Side-chain swaps in a nanobody against Mediator subunit 31

The target was Mediator of RNA polymerase II transcription subunit 31 from leotiomyceta, possibly a single domain of it.

Target sequence: MAEIKPPSTPPPATPPSTEPLYAGFTRFELELEFVQSLGNPFYLNHLASQHLLQDPAFVSYLDYLQYFTTQEYVSYLDYPGPTLKALELLQQERFRQDILSPEVAVALANTWAEESKRT

Starting nanobody, numbered sequentially rather than by an antibody scheme: EVQLVESGGGVVQPGRSLRLSCAASGFPISRYSMHWVRQAPGKGLEWIGNIFRFGTAVYNPSLKSLVTISRDDSTNTLYLQMNSLRAEDTAIYYCARGRFGGFLPPGFDYWGKGTLVTVSS

Folding the sequences together gives this model.
Amino acid sequence: MAEIKPPSTPPPATPPSTEPLYAGFTRFELELEFVQSLGNPFYLNHLASQHLLQDPAFVSYLDYLQYFTTQEYVSYLDYPGPTLKALELLQQERFRQDILSPEVAVALANTWAEESKRT
Amino acid sequence: EVQLVESGGGVVQPGRSLRLSCAASGFPISRYSMHWVRQAPGKGLEWIGNIFRFGTAVYNPSLKSLVTISRDDSTNTLYLQMNSLRAEDTAIYYCARGRFGGFLPPGFDYWGKGTLVTVSS
């Protein structure tokens, strides 16, 4: 499976059938799964523990994923509230540092669980 | 058609270890986020952890040193290894299939029936 390069433009949600597959998935499907995993504060804690939230290339990739905030892409999110909030918070260096704390991750999970009930 | 069946529960003494299994049918577990949750008597659901489609497992921090989630794609089975069991680990343990990214109950589209673990001296 080839590495995923940092792209400059969002992939089409319904790509042509000749689109290269990565582990059996299109680029859009992989980015959709990944961006939604960010709505899990314990996964954010895991990413921090792996030092990825300190890697400028990874942080730049998180900025790129903000294309999911646009009208065309937001409709594909099952959990737009936590997902988009996570993308917003991850742009802040202080948040990237703070989420290494399990207590911060637990507090965030509780907050997002309460907000998901208040639709 | 989609089914999740937990097994391996029972009565165990404190300090012992236990491995729970979740046999999946109707879908390949390698294509979904798979979760373990538990519910102690009189309590709400407590998320234990999940294993992502690509094999990374993440855990509730309060349980991280006590549990391990794994899966065997060839047998389509999810596992929860629990160590150093305590009375407060008495609960019904469920496996659940997650839609992409979700760790909250609305994000689980299929649940097992659960398997009871009782930790009793």

All structures and binding changes here were computed rather than measured, and reflect how a predictive model judged each variant's interface.

The first candidate, R31Y/R53L, scored below the starting nanobody. It replaced arginines in CDR1 and CDR2 with an aromatic and an aliphatic side chain, removing two positive charges. Neither design could be placed reliably on the target, so no contacts explained the drop, and the start remained the parent sequence.

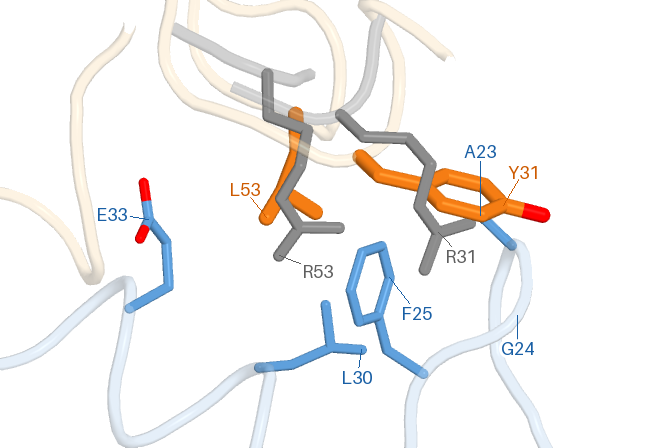
R31Y/R53L, with old side chains in gray, new ones in orange, and target residues A23, G24, F25, L30 and E33 in blue. Throughout, dashed lines are the polar contacts of just the one model drawn; some don't hold up in repeat predictions, and the text doesn't count them.

F54K/F100K was predicted to bind more weakly than the parent sequence. Phenylalanines in CDR2 and CDR3 became flexible, charged lysines. Losing two readily buried rings may have mattered, but the binding mode remained unresolved.

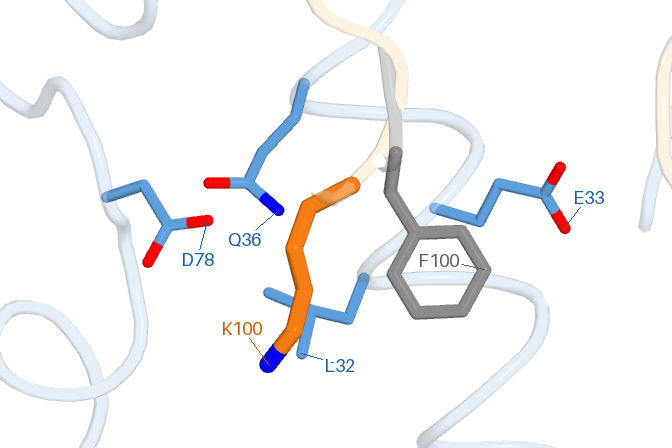
F100K with target residues L32, E33, Q36 and D78.

R31S/G101L was predicted to be roughly neutral and was not kept. It shortened a CDR1 side chain and gave a CDR3 glycine a hydrophobic one, without settling the nanobody in a dependable position.

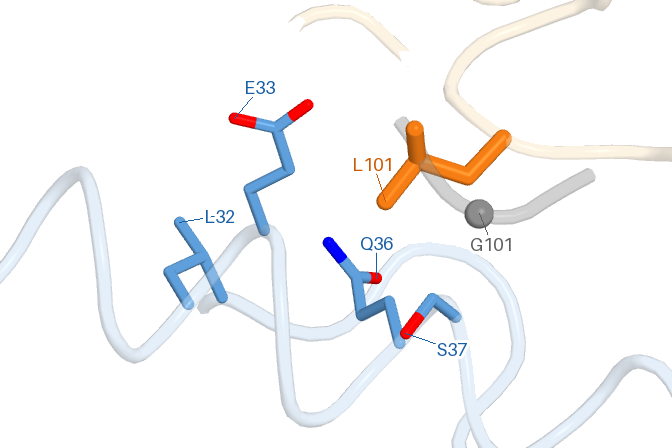
G101L with target residues L32, E33, Q36 and S37.

T56F scored about level with the parent sequence and was also set aside. Trading a small polar CDR2 residue for a ring offered more hydrophobic surface, yet no well-defined complex emerged.

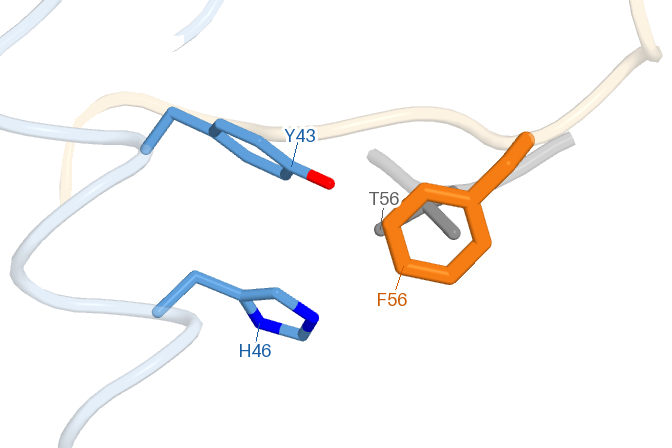
T56F with target residues Y43 and H46.

R53Y underperformed the parent sequence in silico. As a lone swap, it suggested that arginine's charge or reach suited this CDR2 position better than a neutral ring, though there were no trustworthy contacts to confirm that.

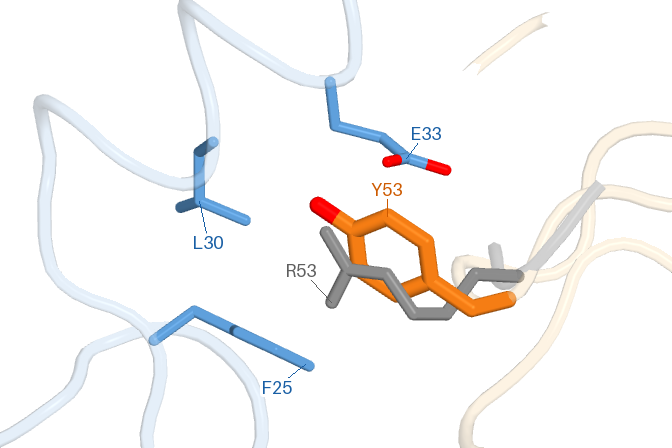
R53Y with target residues F25, L30 and E33.

The CDR3 pair R99N/F103S was predicted to be deleterious. A charge and an aromatic ring both gave way to small polar groups. The docking remained uncertain, and the cost could not be assigned to either swap.

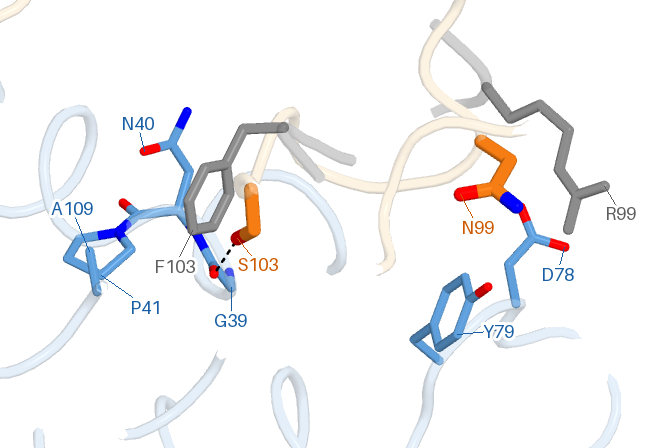
R99N/F103S with target residues including N40, P41, D78 and A109.

With R31W, the nanobody was predicted to bind worse than the parent sequence. A bulky indole apparently made a poor substitute for the CDR1 arginine, for reasons the uncertain structure did not reveal.

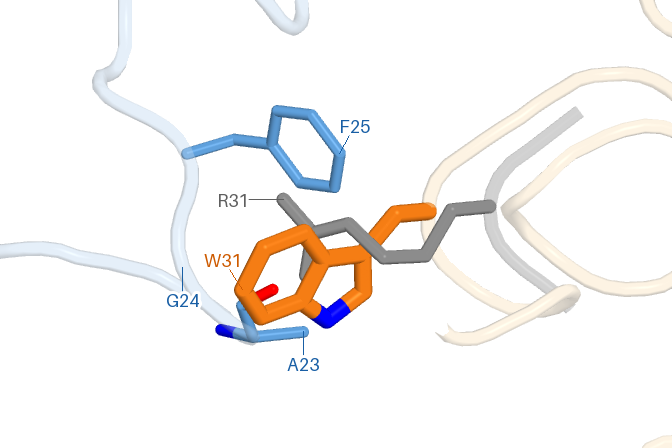
R31W with target residues A23, G24 and F25.

R31V/R53H scored below the parent sequence. Like the first candidate, it replaced both arginines, this time with a small branched residue and a mostly uncharged ring. Lost positive charge was a plausible common cause, although the nanobody's placement was again unclear.

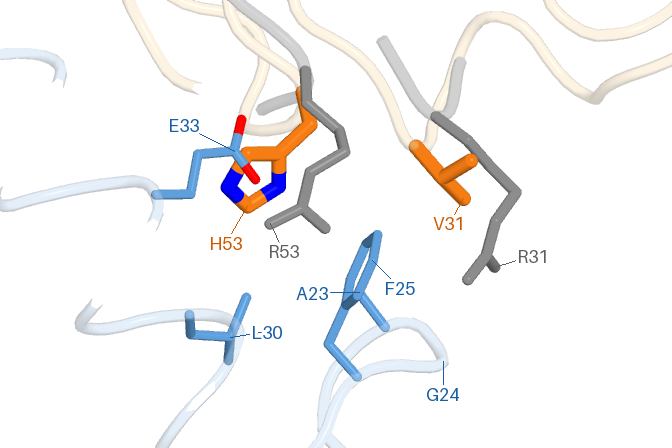
R31V/R53H with target residues A23, G24, F25, L30 and E33.

V58Y/L104I was predicted to bind more weakly, leaving the start as the parent sequence. It enlarged a CDR2 side chain and moved the branch point of one in CDR3. No credible interface was available to explain the result.

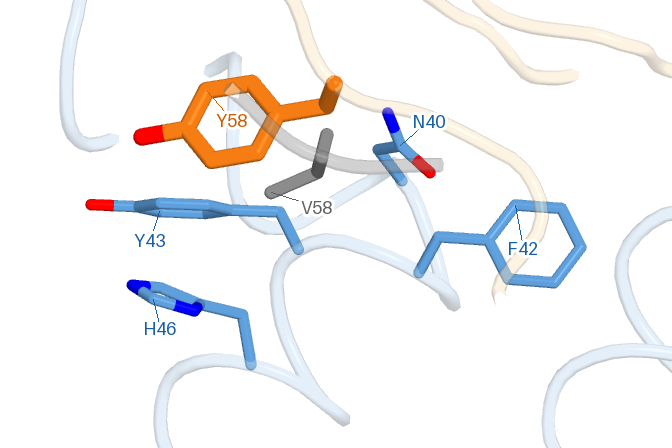
V58Y with target residues N40, F42, Y43 and H46.

Y59G/G107L outperformed the parent sequence in silico and took its place. The nanobody now adopted a well-defined position on the target. In CDR3, the new L107 rested against target Y79, supplying a hydrophobic side chain that glycine lacked. In CDR2, G59 only grazed target F42. The leucine may have anchored its loop, or removing the tyrosine may have let CDR2 approach the target. The swaps were never tried separately, so neither could claim the gain alone.

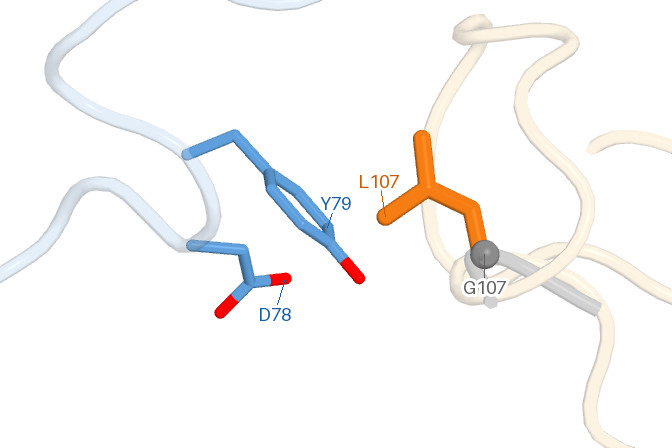
G107L with target residues D78 and Y79.

A57T, added to Y59G/G107L, was predicted to bind far more tightly and was carried forward into the parent sequence. This CDR2 residue made only marginal contact with target H46, whether alanine or threonine, so its own contacts did not explain the gain. The differences lay elsewhere. Binder T56 now met target H46, binder F100 lay against target E33, and the backbone of binder G101 formed a hydrogen bond to target S37. Meanwhile, binder F54 left target E33, and binder F100 left target D78. Threonine's beta branch restricts the backbone, so it may have adjusted CDR2 and, indirectly, the seating of CDR3.

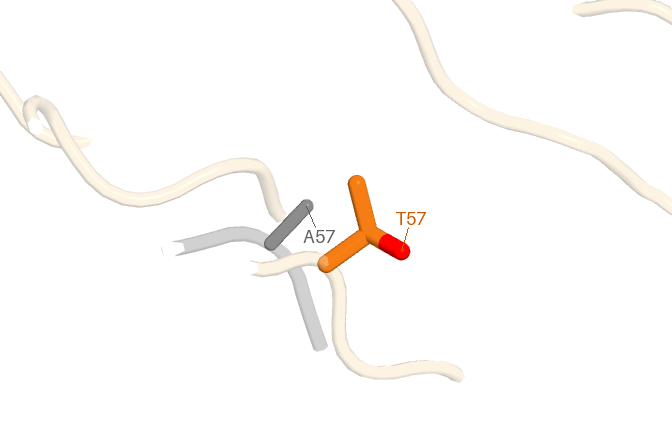
A57T, with no target residue close enough to be drawn.

R53K/R99G scored far below the new parent sequence. Binder R53 had lain against target F25 and formed a salt bridge with target E33, while binder R99 had paired with target D78. After the swaps, the complex was no longer reliably defined. Glycine cannot form a salt bridge, and lysine keeps the charge but lacks arginine's flat, multiply hydrogen-bonding tip. Either loss could have contributed.

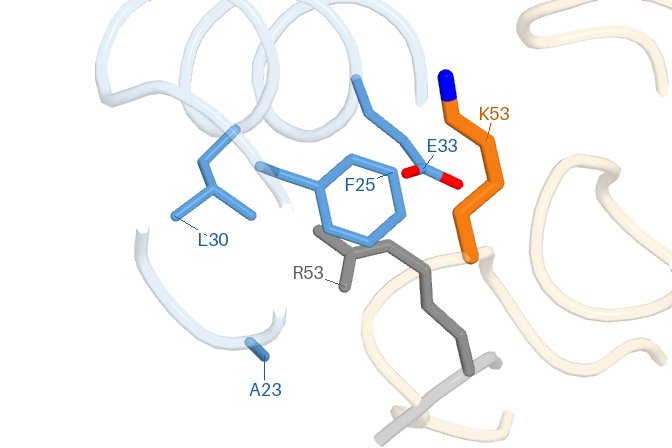
R53K with target residues A23, F25, L30 and E33.

F103N was predicted to be strongly deleterious. In the parent sequence, this CDR3 ring sat against target N40, P41 and A109, and with asparagine the nanobody lost its clear placement. Proline and alanine offer nonpolar surface, which a short polar amide probably could not cover as the ring had.

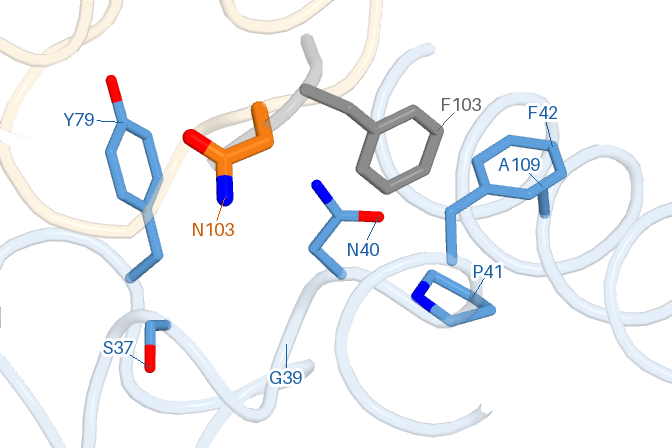
F103N with target residues including N40, P41 and A109.

R53W/L104W underperformed the parent sequence by a wide margin in silico. Binder W53 kept contact with target F25, reached target L30 and lay against target E33, but a hydrogen bond replaced the salt bridge. In CDR3, L104 had contacted target Y79 and A113. W104 instead lay among target N40, P41, F42, A109 and W112, with hydrogen bonds to the target backbone at G39 and A109.

The whole nanobody shifted as well. Its F54, P61 and G102 gained contacts with target Y43, V106 and N40, respectively, while its N60, F100 and G101 lost theirs with target F42, Q36 and S37. The large rings found partners, but these apparently did not make up for the lost charge pair and the altered fit.

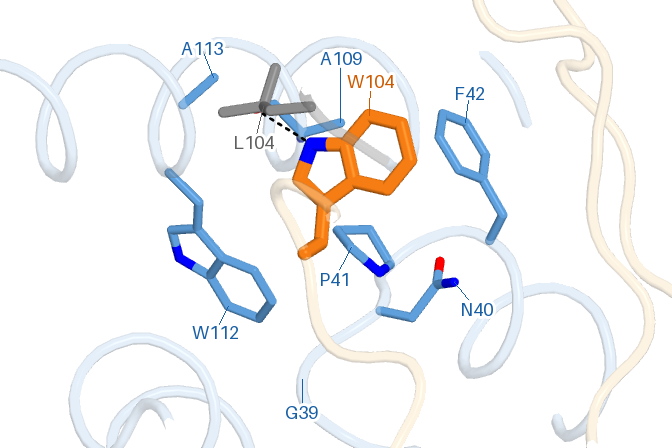
L104W, with the old binder laid onto the new pose, and target residues including P41, F42, A109, W112 and A113.

G102P/L104V was predicted to bind much worse than the parent sequence. Binder G102 had only brushed target N40, while binder L104 had reached target Y79 and A113, and the variant had no dependable binding mode. Proline may have prevented a CDR3 conformation open to glycine, or valine may have been too short to replace leucine.

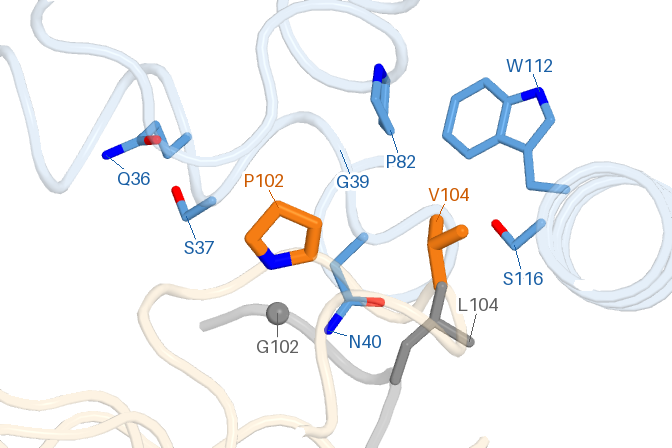
G102P/L104V with target residues including Q36, S37, N40 and W112.

R53M, on its own, scored far below the parent sequence. Methionine is long and flexible and could in principle lie against target F25, but it cannot reproduce arginine's salt bridge to target E33. The nanobody's position became uncertain, suggesting that nonpolar contact alone was insufficient here.

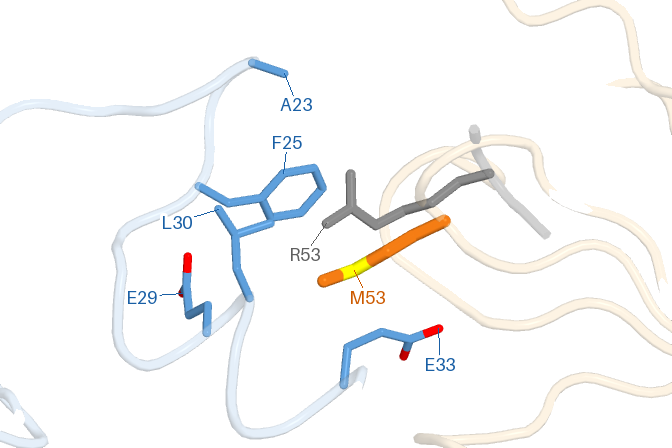
R53M with target residues A23, F25, E29, L30 and E33.

V58I was predicted to bind much more weakly than the parent sequence. The CDR2 valine had nestled against target F42, Y43 and H46. Isoleucine kept the latter two but lost F42, and over in CDR1, binder R31 lost its contact with target F25. One extra carbon may have been enough to disturb a close fit against this helix, though these modest changes only partly explained so large a drop.

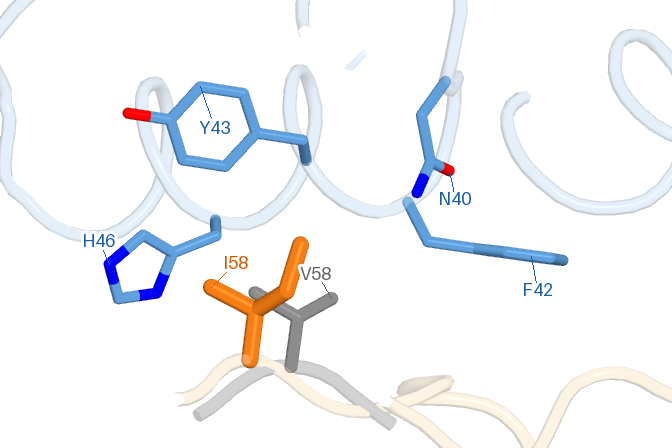
V58I with target residues N40, F42, Y43 and H46.

F52S greatly underperformed the parent sequence in silico. The CDR2 phenylalanine had rested against target S37 and Y43, and with serine no reliable complex remained. The small hydroxyl side chain probably left that surface uncovered.

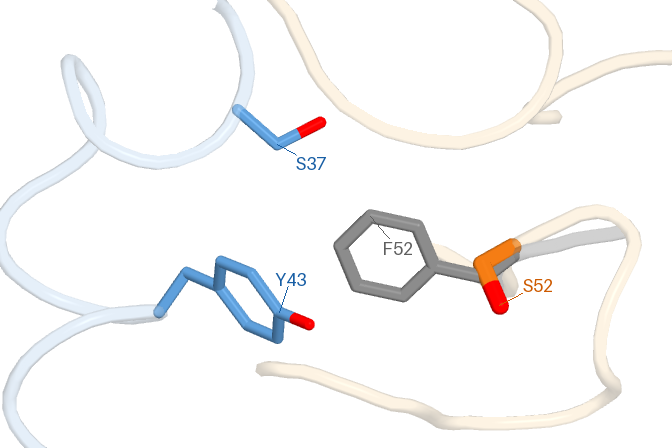
F52S, with the variant laid onto the earlier design's pose, and target residues S37 and Y43.

The best design overall was A57T/Y59G/G107L, which was predicted to bind far better than the start and had a confidently modelled interface.

Final sequence: EVQLVESGGGVVQPGRSLRLSCAASGFPISRYSMHWVRQAPGKGLEWIGNIFRFGTTVGNPSLKSLVTISRDDSTNTLYLQMNSLRAEDTAIYYCARGRFGGFLPPLFDYWGKGTLVTVSS

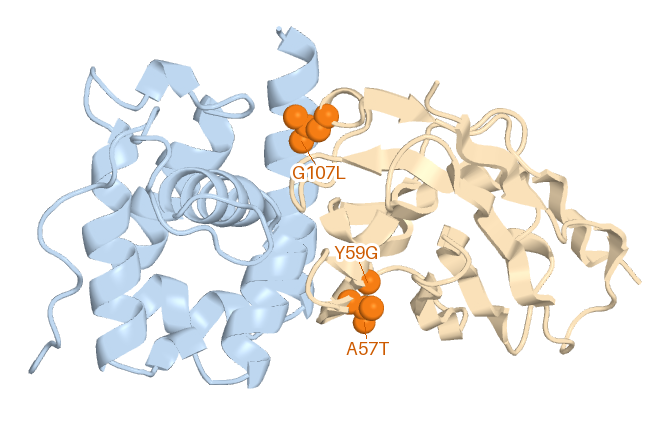
The whole final complex, with the target in pale blue, the binder in pale orange and the side chains that differ from the start as orange spheres.

Against this target, the predictions favored a binder that combined charge pairing with closely fitted hydrophobic contacts from CDR2 and CDR3. Binder R53 and R99 paired with target E33 and D78. The case for arginine was strongest at position 53, where every candidate that replaced it scored lower, whereas R99 was only changed alongside other residues. Single swaps also supported an aromatic ring at binder 52 against target S37 and Y43, another at binder 103 against target N40, P41 and A109, and a compact valine at binder 58 against target F42, Y43 and H46. Binder F100, L104 and L107 formed a hydrophobic group around target Y79, though their separate contributions were not isolated. Binder R31 and F54 covered the target's A23, F25 and L30 patch, and framework W47, N60 and P61 gathered around target F42.

The predictions favored keeping binder T57 together with the G59 and L107 pair, and leaving room for the backbone of binder G101 to hydrogen-bond with target S37 and N40. They disfavored removing the charge at position 53, exchanging interface phenylalanines for polar residues, and enlarging position 58 even slightly.